Side-chain replacements in a minibinder against a Deinococcales translational repressor

The binder covers a mostly helical surface of its target, the cytotoxic translational repressor of a toxin-antitoxin stability system from Deinococcales. This surface, which also takes in part of a strand and a loop, mixes hydrophobic side chains with polar and basic ones. The binder is a helical miniprotein of 87 residues.

Target sequence: MSAVRLDLNVPTFQRDLFALEKAERHAVLNTLARLHRLDWETLYRAPGLNWEKVHAQAGPGGETLYTLRVSQKSRLLCTRTGDTLHCISIHPDHDSAYGR

Starting binder sequence: MSEAERLRRRARELLEELFEAARRAGDAQAWATLFLAEAAFNYAYRGGPREAEKMLEFAVDDFPDLKEKHGELYEVVKRYIEVKLRQ

Computed backbone of the complex, before any changes:
Amino acid sequence: MSAVRLDLNVPTFQRDLFALEKAERHAVLNTLARLHRLDWETLYRAPGLNWEKVHAQAGPGGETLYTLRVSQKSRLLCTRTGDTLHCISIHPDHDSAYGR
Amino acid sequence: MSEAERLRRRARELLEELFEAARRAGDAQAWATLFLAEAAFNYAYRGGPREAEKMLEFAVDDFPDLKEKHGELYEVVKRYIEVKLRQ
């Protein structure tokens, strides 16, 4: 059983986080705080997180990309390396944010 | 040891202590506050102190308790960013 560690240092993630309105930023941060308390088995099964593989593309190094729900309005693009969840970018529920 | 190195060590020490306390208490808002403070600190460490300054400003605006409850952490991170801006 392995604990989730978070990498919040990816510049695109930080840019997206600070672009959110305050209430939405709080919602996202509260979800991330919850993730940091989980093990990976629990994260994969957690109701409402909706961990899903991105089938359309891989990351720049060929890594598998995933999304999970970080609020009612936003999804996190991420990838896993070892026990670390790399938070890559934040997208709203409609497709317009993916093109930024 | 340089001022930047002392500040970095102190920031790490405080963050470790405060994250553990927030985890034990189940305090998601405290944890979120600490995530923002850590993000600002790490951004300044990695060479982006102008952006780190803005991040810290947003963290205080989002979570006033950063200054009110964790004032030493706030001041250490703020001072570290100031030192990095000078470089």

All structures and outcomes here are computed rather than measured, so real binding may differ. Each mutant is made from the running best, initially the starting design, and compared with it.

The first mutant combines L36Y in binder helix 2 with D62I in helix 3, and it scores below the start. One replacement enlarges a hydrophobic side chain and the other removes a negative charge. Neither design is placed reliably on the target, so contacts cannot explain the difference.

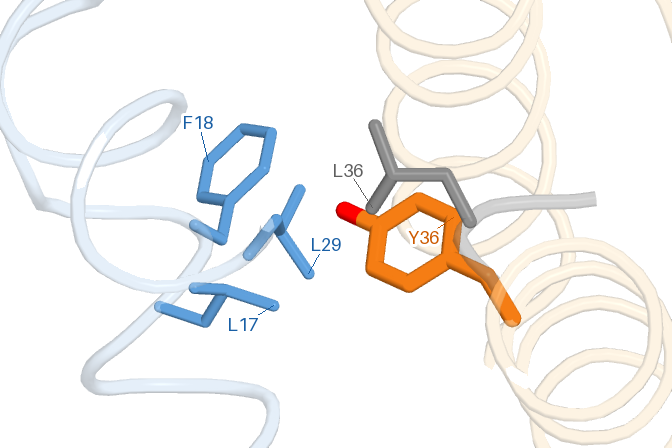
The binder's L36Y site near target L17, F18 and L29, with the old side chain in gray, the new one in orange and target residues in blue. Only one of the repeated predictions is pictured each time, with dashes for its possible hydrogen bonds; a bond that most other predictions lack is treated as absent in the text.

A28L, L36N and A39K, all in helix 2, are together predicted to be damaging. Two alanines gain bulk, one of them a charge as well, and a leucine gives way to a polar amide. The binding position remains uncertain, and no single replacement can be blamed.

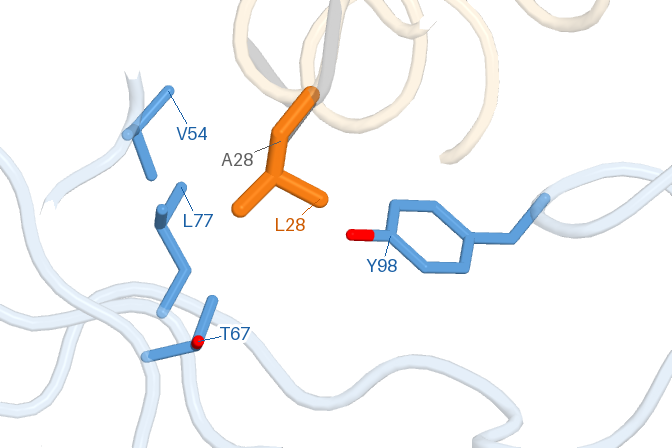
A28L with target V54, T67, L77 and Y98, the old binder superimposed on the new pose.

Y43H, further along helix 2, is predicted to be tolerated, scoring about level with the start. The smaller ring does not give the binder a well-defined place on the target, and the tyrosine is kept.

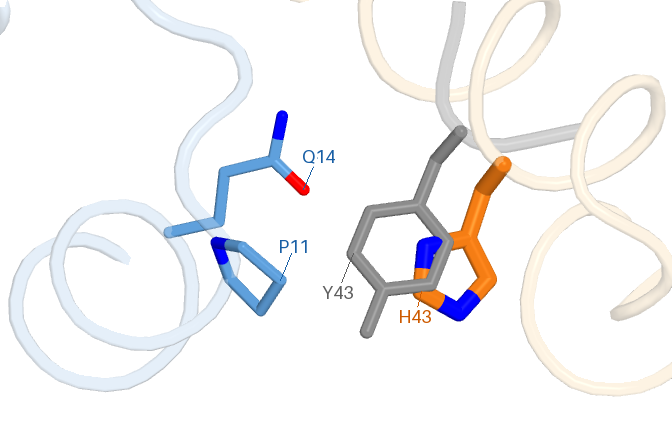
Y43H beside target P11 and Q14.

With A32R in helix 2 and D62E in helix 3, predicted affinity falls. The pair adds a long basic side chain and lengthens an acidic one by a carbon. The modelled complex is again too uncertain to supply a reason, and the start remains the running best.

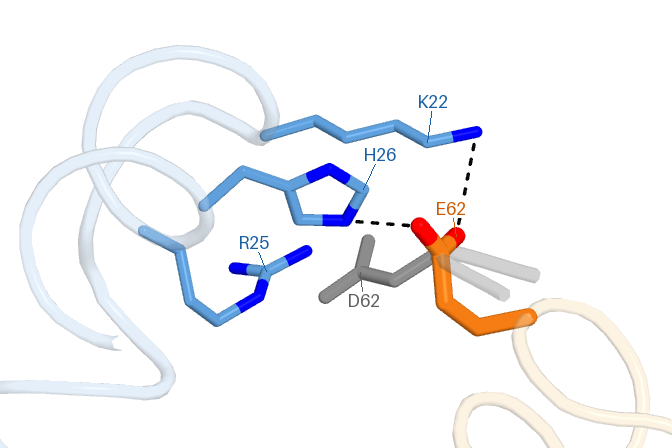
D62E with target K22, R25 and H26.

A39N on its own is inferior by the score. This helix 2 position may prefer a small nonpolar residue, which would also fit the earlier mutant containing A39K, but there are no dependable contacts to support the inference.

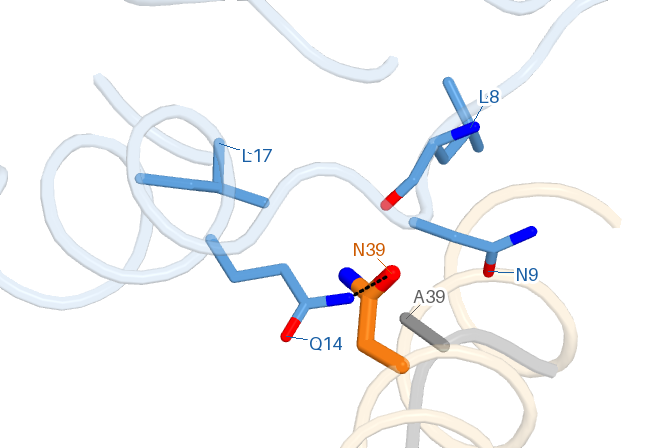
A39N among target L8, N9, Q14 and L17.

F58I, in helix 3, scores far above the start and becomes the running best. The binder now takes up a well-defined position, with I58 resting against target F18. Isoleucine is still hydrophobic but is smaller than phenylalanine, so it may fit beside the target's ring where the larger side chain hinders docking. The starting complex is too uncertain to confirm such a clash.

The rest of the interface can now be read. Binder L36, A39 and M55 also meet target F18, and binder W31 lies across a largely hydrophobic patch that includes target L6, L8 and L32. Binder D62 forms a salt bridge with target R25.

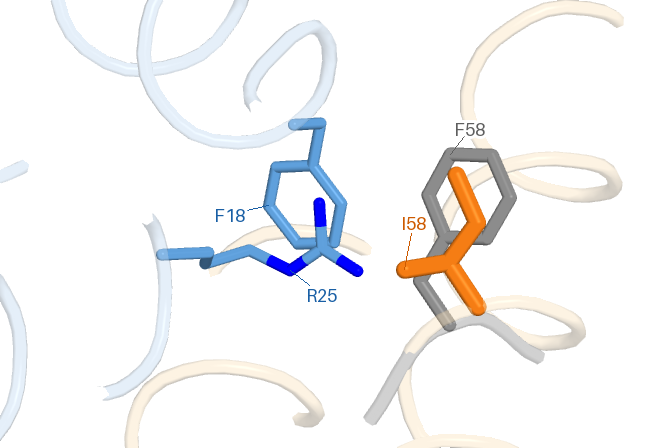
F58I with target F18 and R25.

The mutant carrying L36M, D62S and F63N is expected to be a much weaker binder, and its position on the target becomes uncertain. In the running best, L36 lies against target F18 and L29, D62 pairs with target R25 and touches H26, and the loop residue F63 covers target H26 and L29. Serine cannot form the salt bridge, and asparagine offers little of phenylalanine's nonpolar surface. Either loss could matter, although their effects cannot be separated from that of the methionine.

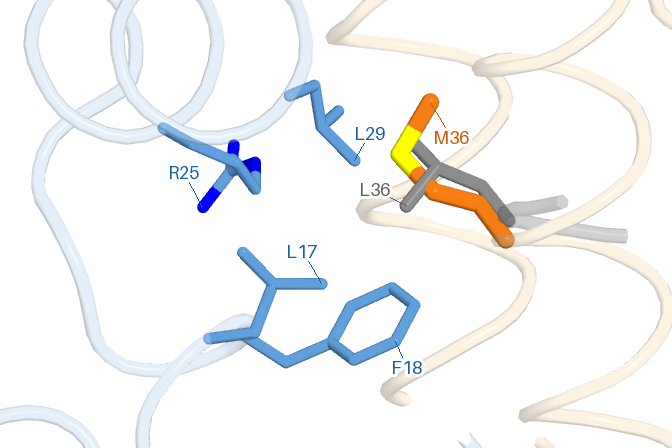
L36M with target L17, F18, R25 and L29.

A32Q leaves predicted affinity about unchanged. The binder's alanine touches target L29; glutamine keeps that contact and adds hydrogen bonds to the L29 backbone and to target N30. A backbone hydrogen bond also appears between binder R23 and target R37. The new bonds may only repay the cost of taking polar groups out of water. The running best does not change.

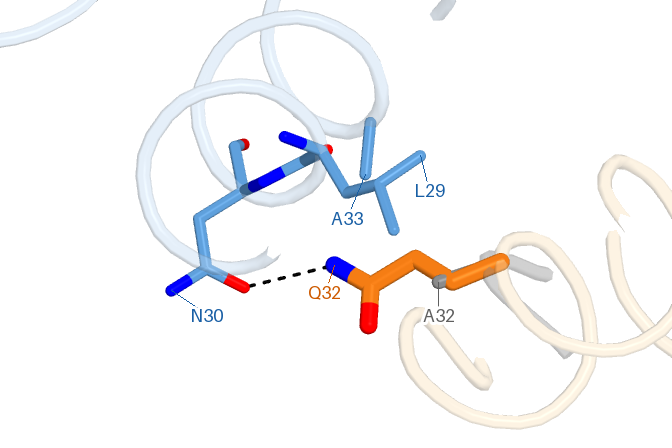
A32Q beside target L29, N30 and A33.

Placing three tyrosines in helix 2, as W31Y, L36Y and A39Y, is predicted to be severely damaging. Beforehand, W31 spans target L6, L8, L32, A33 and H36, L36 meets target F18 and L29, and A39 sits against target Q14 and F18. Afterwards the binder has no reliable placement. Crowding around target F18 by the larger residues at 36 and 39 is a plausible cause, though the loss of the broad tryptophan ring may contribute.

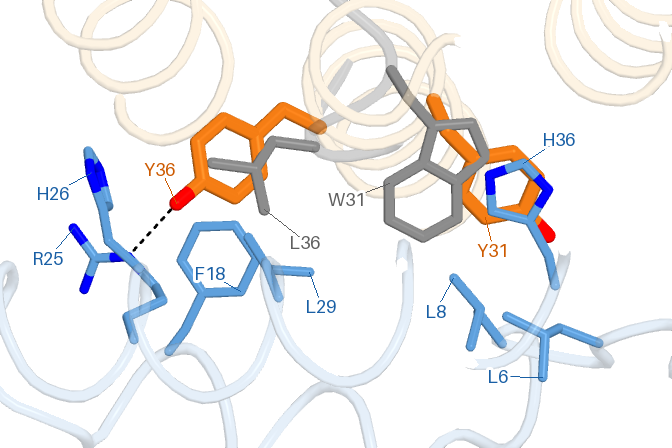
W31Y and L36Y with target L6, L8, F18, R25, H26, L29 and H36.

M55W, in helix 3, scores on a par with the running best and is not retained. Methionine contacts only target F18, whereas tryptophan also reaches Q14 and R15. At the same time, binder A39 loses target Q14, and binder Y43 loses its packing against target P11 and Q14. The large ring appears to gain surface at its neighbours' expense.

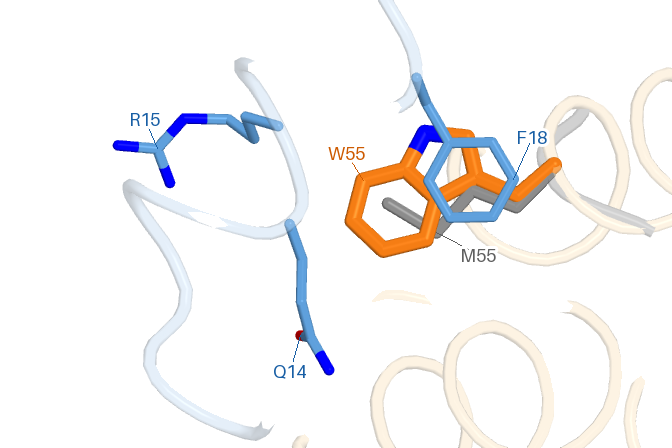
M55W with target Q14, R15 and F18.

A32Q together with G48Y is predicted to be advantageous, and both replacements join F58I in the running best. Q32 again adds hydrogen bonds to the target's L29 backbone and N30 while keeping alanine's contact with L29. Position 48 lies in a binder loop and makes no lasting target contact as either glycine or tyrosine. Since A32Q alone is neutral, the gain seems to need G48Y, by itself or in combination. Replacing a flexible glycine might steady the loop, but the contacts do not explain the improvement.

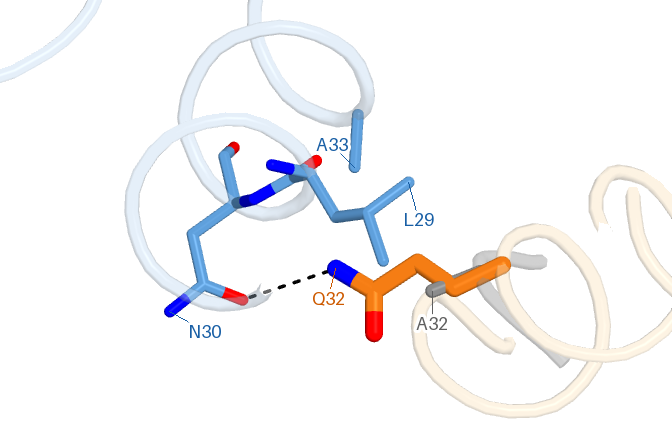
A32Q in the double mutant, with target L29, N30 and A33.

Predicted affinity falls sharply with R23W, D27W and M55L. In helix 1, W23 reaches target H36, where the arginine has no steady contact. In the following loop, W27 gives up the aspartate's glancing contact with target R37, while L55 in helix 3 still meets target F18. Elsewhere, binder Y43 loses its packing and hydrogen bond with target P11, and binder R46 loses its hydrogen bond to target N9. The added bulk may shift the binder enough to loosen the far end of helix 2, although no replacement is isolated.

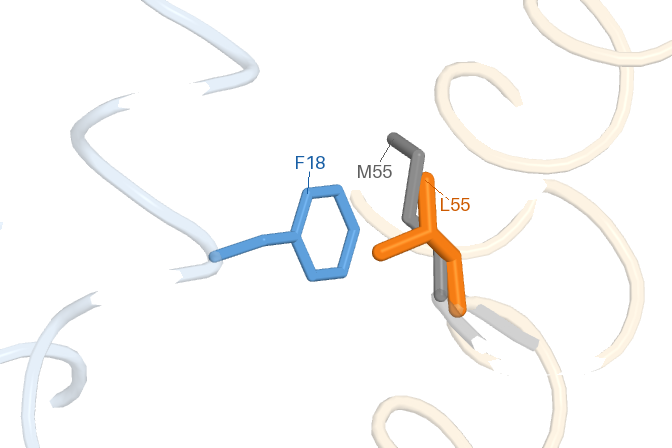
M55L beside target F18.

The F19L and W31I double mutant scores far below the running best. Position 19, in helix 1, has no steady target contact before or after. Isoleucine at 31 only grazes target H36, leaving the tryptophan's contacts with L6, L8, L32 and A33 unmade. Binder Q32 also loses its hydrogen bonds, and binder F35 loses target F13. In this setting, the smaller side chain probably leaves the hydrophobic patch poorly covered.

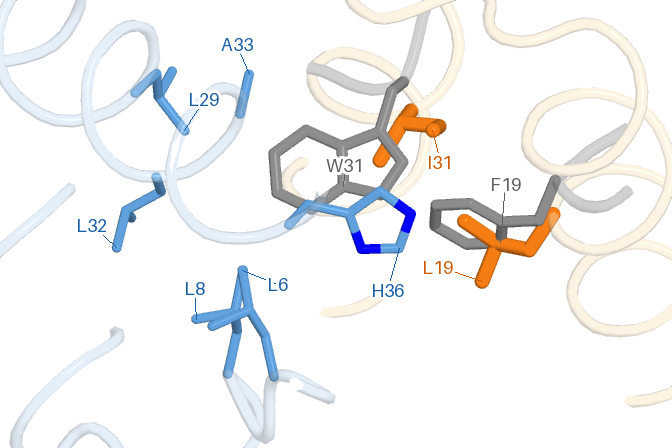
W31I and F19L with target L6, L8, L29, L32, A33 and H36.

L36S alone is expected to give a weaker binder. Leucine fits against target F18 and L29, but the short, polar serine hardly reaches them, and the hydrogen bond from binder R46 to target N9 disappears. Reduced hydrophobic contact is the likely cost, and the running best stands.

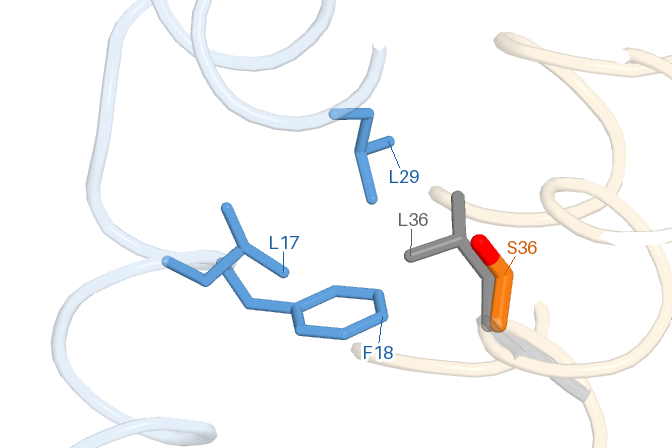
L36S with target L17, F18 and L29.

Combining F19L, W31I and L36S gives a mutant that is superior by the score, and all three are carried forward, even though the same replacements are damaging when split between the two preceding mutants. I31 now sits against target A33, H36 and R37, without the tryptophan's reach to L6, L8 and L32. L19 gains a backbone hydrogen bond with target H36, while S36 again only brushes target F18 and L29.

Neighbouring contacts move too. Binder R23 comes to rest on target H36, Q32 on target N30 and F35 on target L6. In exchange, Q32 loses its bond to the target's L29 backbone, and F35 leaves target F13 and L17. Shrinking positions 31 and 36 together may let helix 2 settle in a way that neither change permits separately. This is an inference, but the predicted effects clearly do not add up independently.

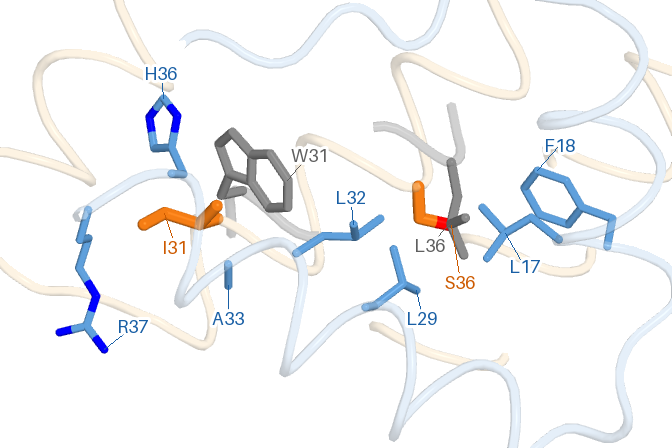
W31I and L36S with target L17, F18, L29, L32, A33, H36 and R37.

Q32Y with A59M is predicted to be highly damaging. Tyrosine still lies against target L29 and N30 but lacks glutamine's hydrogen bond to N30. Methionine at 59, in helix 3, only skims target F18, as alanine does. Binder L19 loses its bond with target H36, and I31 loses target H36 and R37, while binder N42, Y43 and M55 gain contacts with target N9, P11 and Q14, respectively. The pattern suggests that added bulk tips the binder away from the H36 end of the site, though either replacement could be responsible.

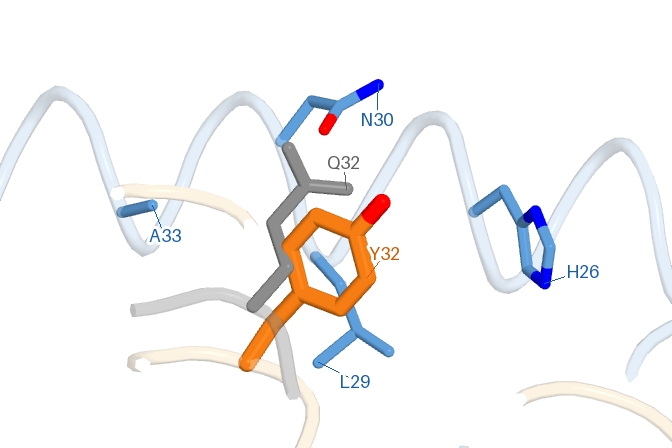
Q32Y with target H26, L29, N30 and A33.

F35L, R46N and M55L are together predicted to be tolerated, and the running best stays as it is. In helix 2, L35 keeps phenylalanine's contacts with target L6, L8 and L32 but not H36. N46 touches target P11, as arginine does, and adds hydrogen bonds to the target's N9 backbone and Q14. L55 preserves the contact with target F18. Binder S36 also draws closer to target L29, and binder N42 gains a hydrogen bond to target N9 and a contact with Q14. As with A32Q alone, extra hydrogen bonds bring no clear predicted benefit.

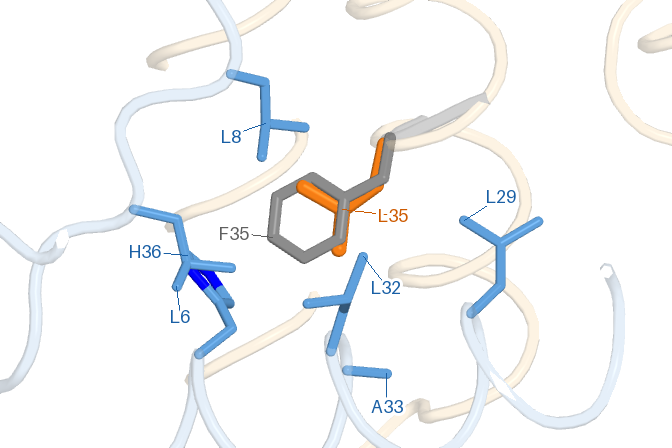
F35L with target L6, L8, L29, L32, A33 and H36.

The best design overall carries F19L, W31I, A32Q, L36S, G48Y and F58I. It scores far above the start, and its interface is predicted with confidence.

Final binder sequence: MSEAERLRRRARELLEELLEAARRAGDAQAIQTLFSAEAAFNYAYRGYPREAEKMLEIAVDDFPDLKEKHGELYEVVKRYIEVKLRQ

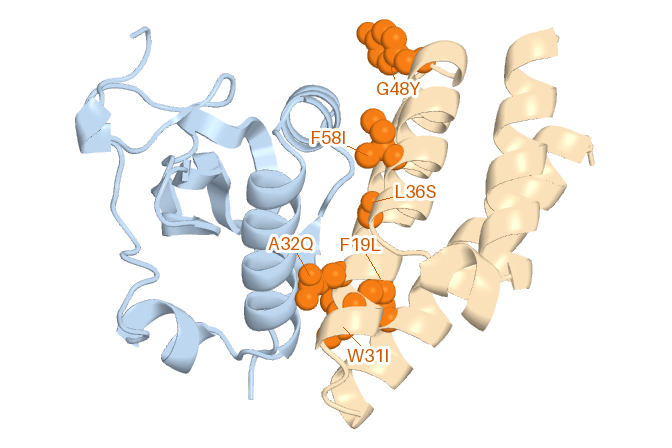
The whole final complex, with the target in pale blue, the binder in pale orange and the side chains that differ from the start as orange spheres.

The predictions favor a binder that surrounds target F18 with modestly sized nonpolar side chains. Isoleucine in place of phenylalanine at binder position 58 is the clearest single gain, and A39, A40 and M55 complete the group. Every mutant with a larger residue at 39 scores lower, whereas 55 accepts other hydrophobic residues. At 35, phenylalanine or leucine covers target L6, L8 and L32. Positions 31 and 36 are best chosen together: tryptophan with leucine scores well, and isoleucine with serine, alongside L19, scores better, with I31, L19 and R23 gathered around target H36.

Around this core, the favored design sets binder D61 and D62 against target K22 and R25, and binder F63 against target H26 and L29. Binder Q32 hydrogen-bonds to target N30, while binder N42, Y43 and R46 cover the target stretch from L8 to R15. These choices rest more on modelled contacts than on isolated replacements, and Q32 scores as a gain only alongside Y48. The predictions disfavor adding bulk at 32 and 59 together, introducing tryptophans at 23 and 27 in the combination tried, crowding helix 2 with tyrosines, and stripping the acid at 62 along with the ring at 63. Above all, they favor side chains whose sizes fit the target as a set, and additional contacts alone do not ensure higher predicted affinity.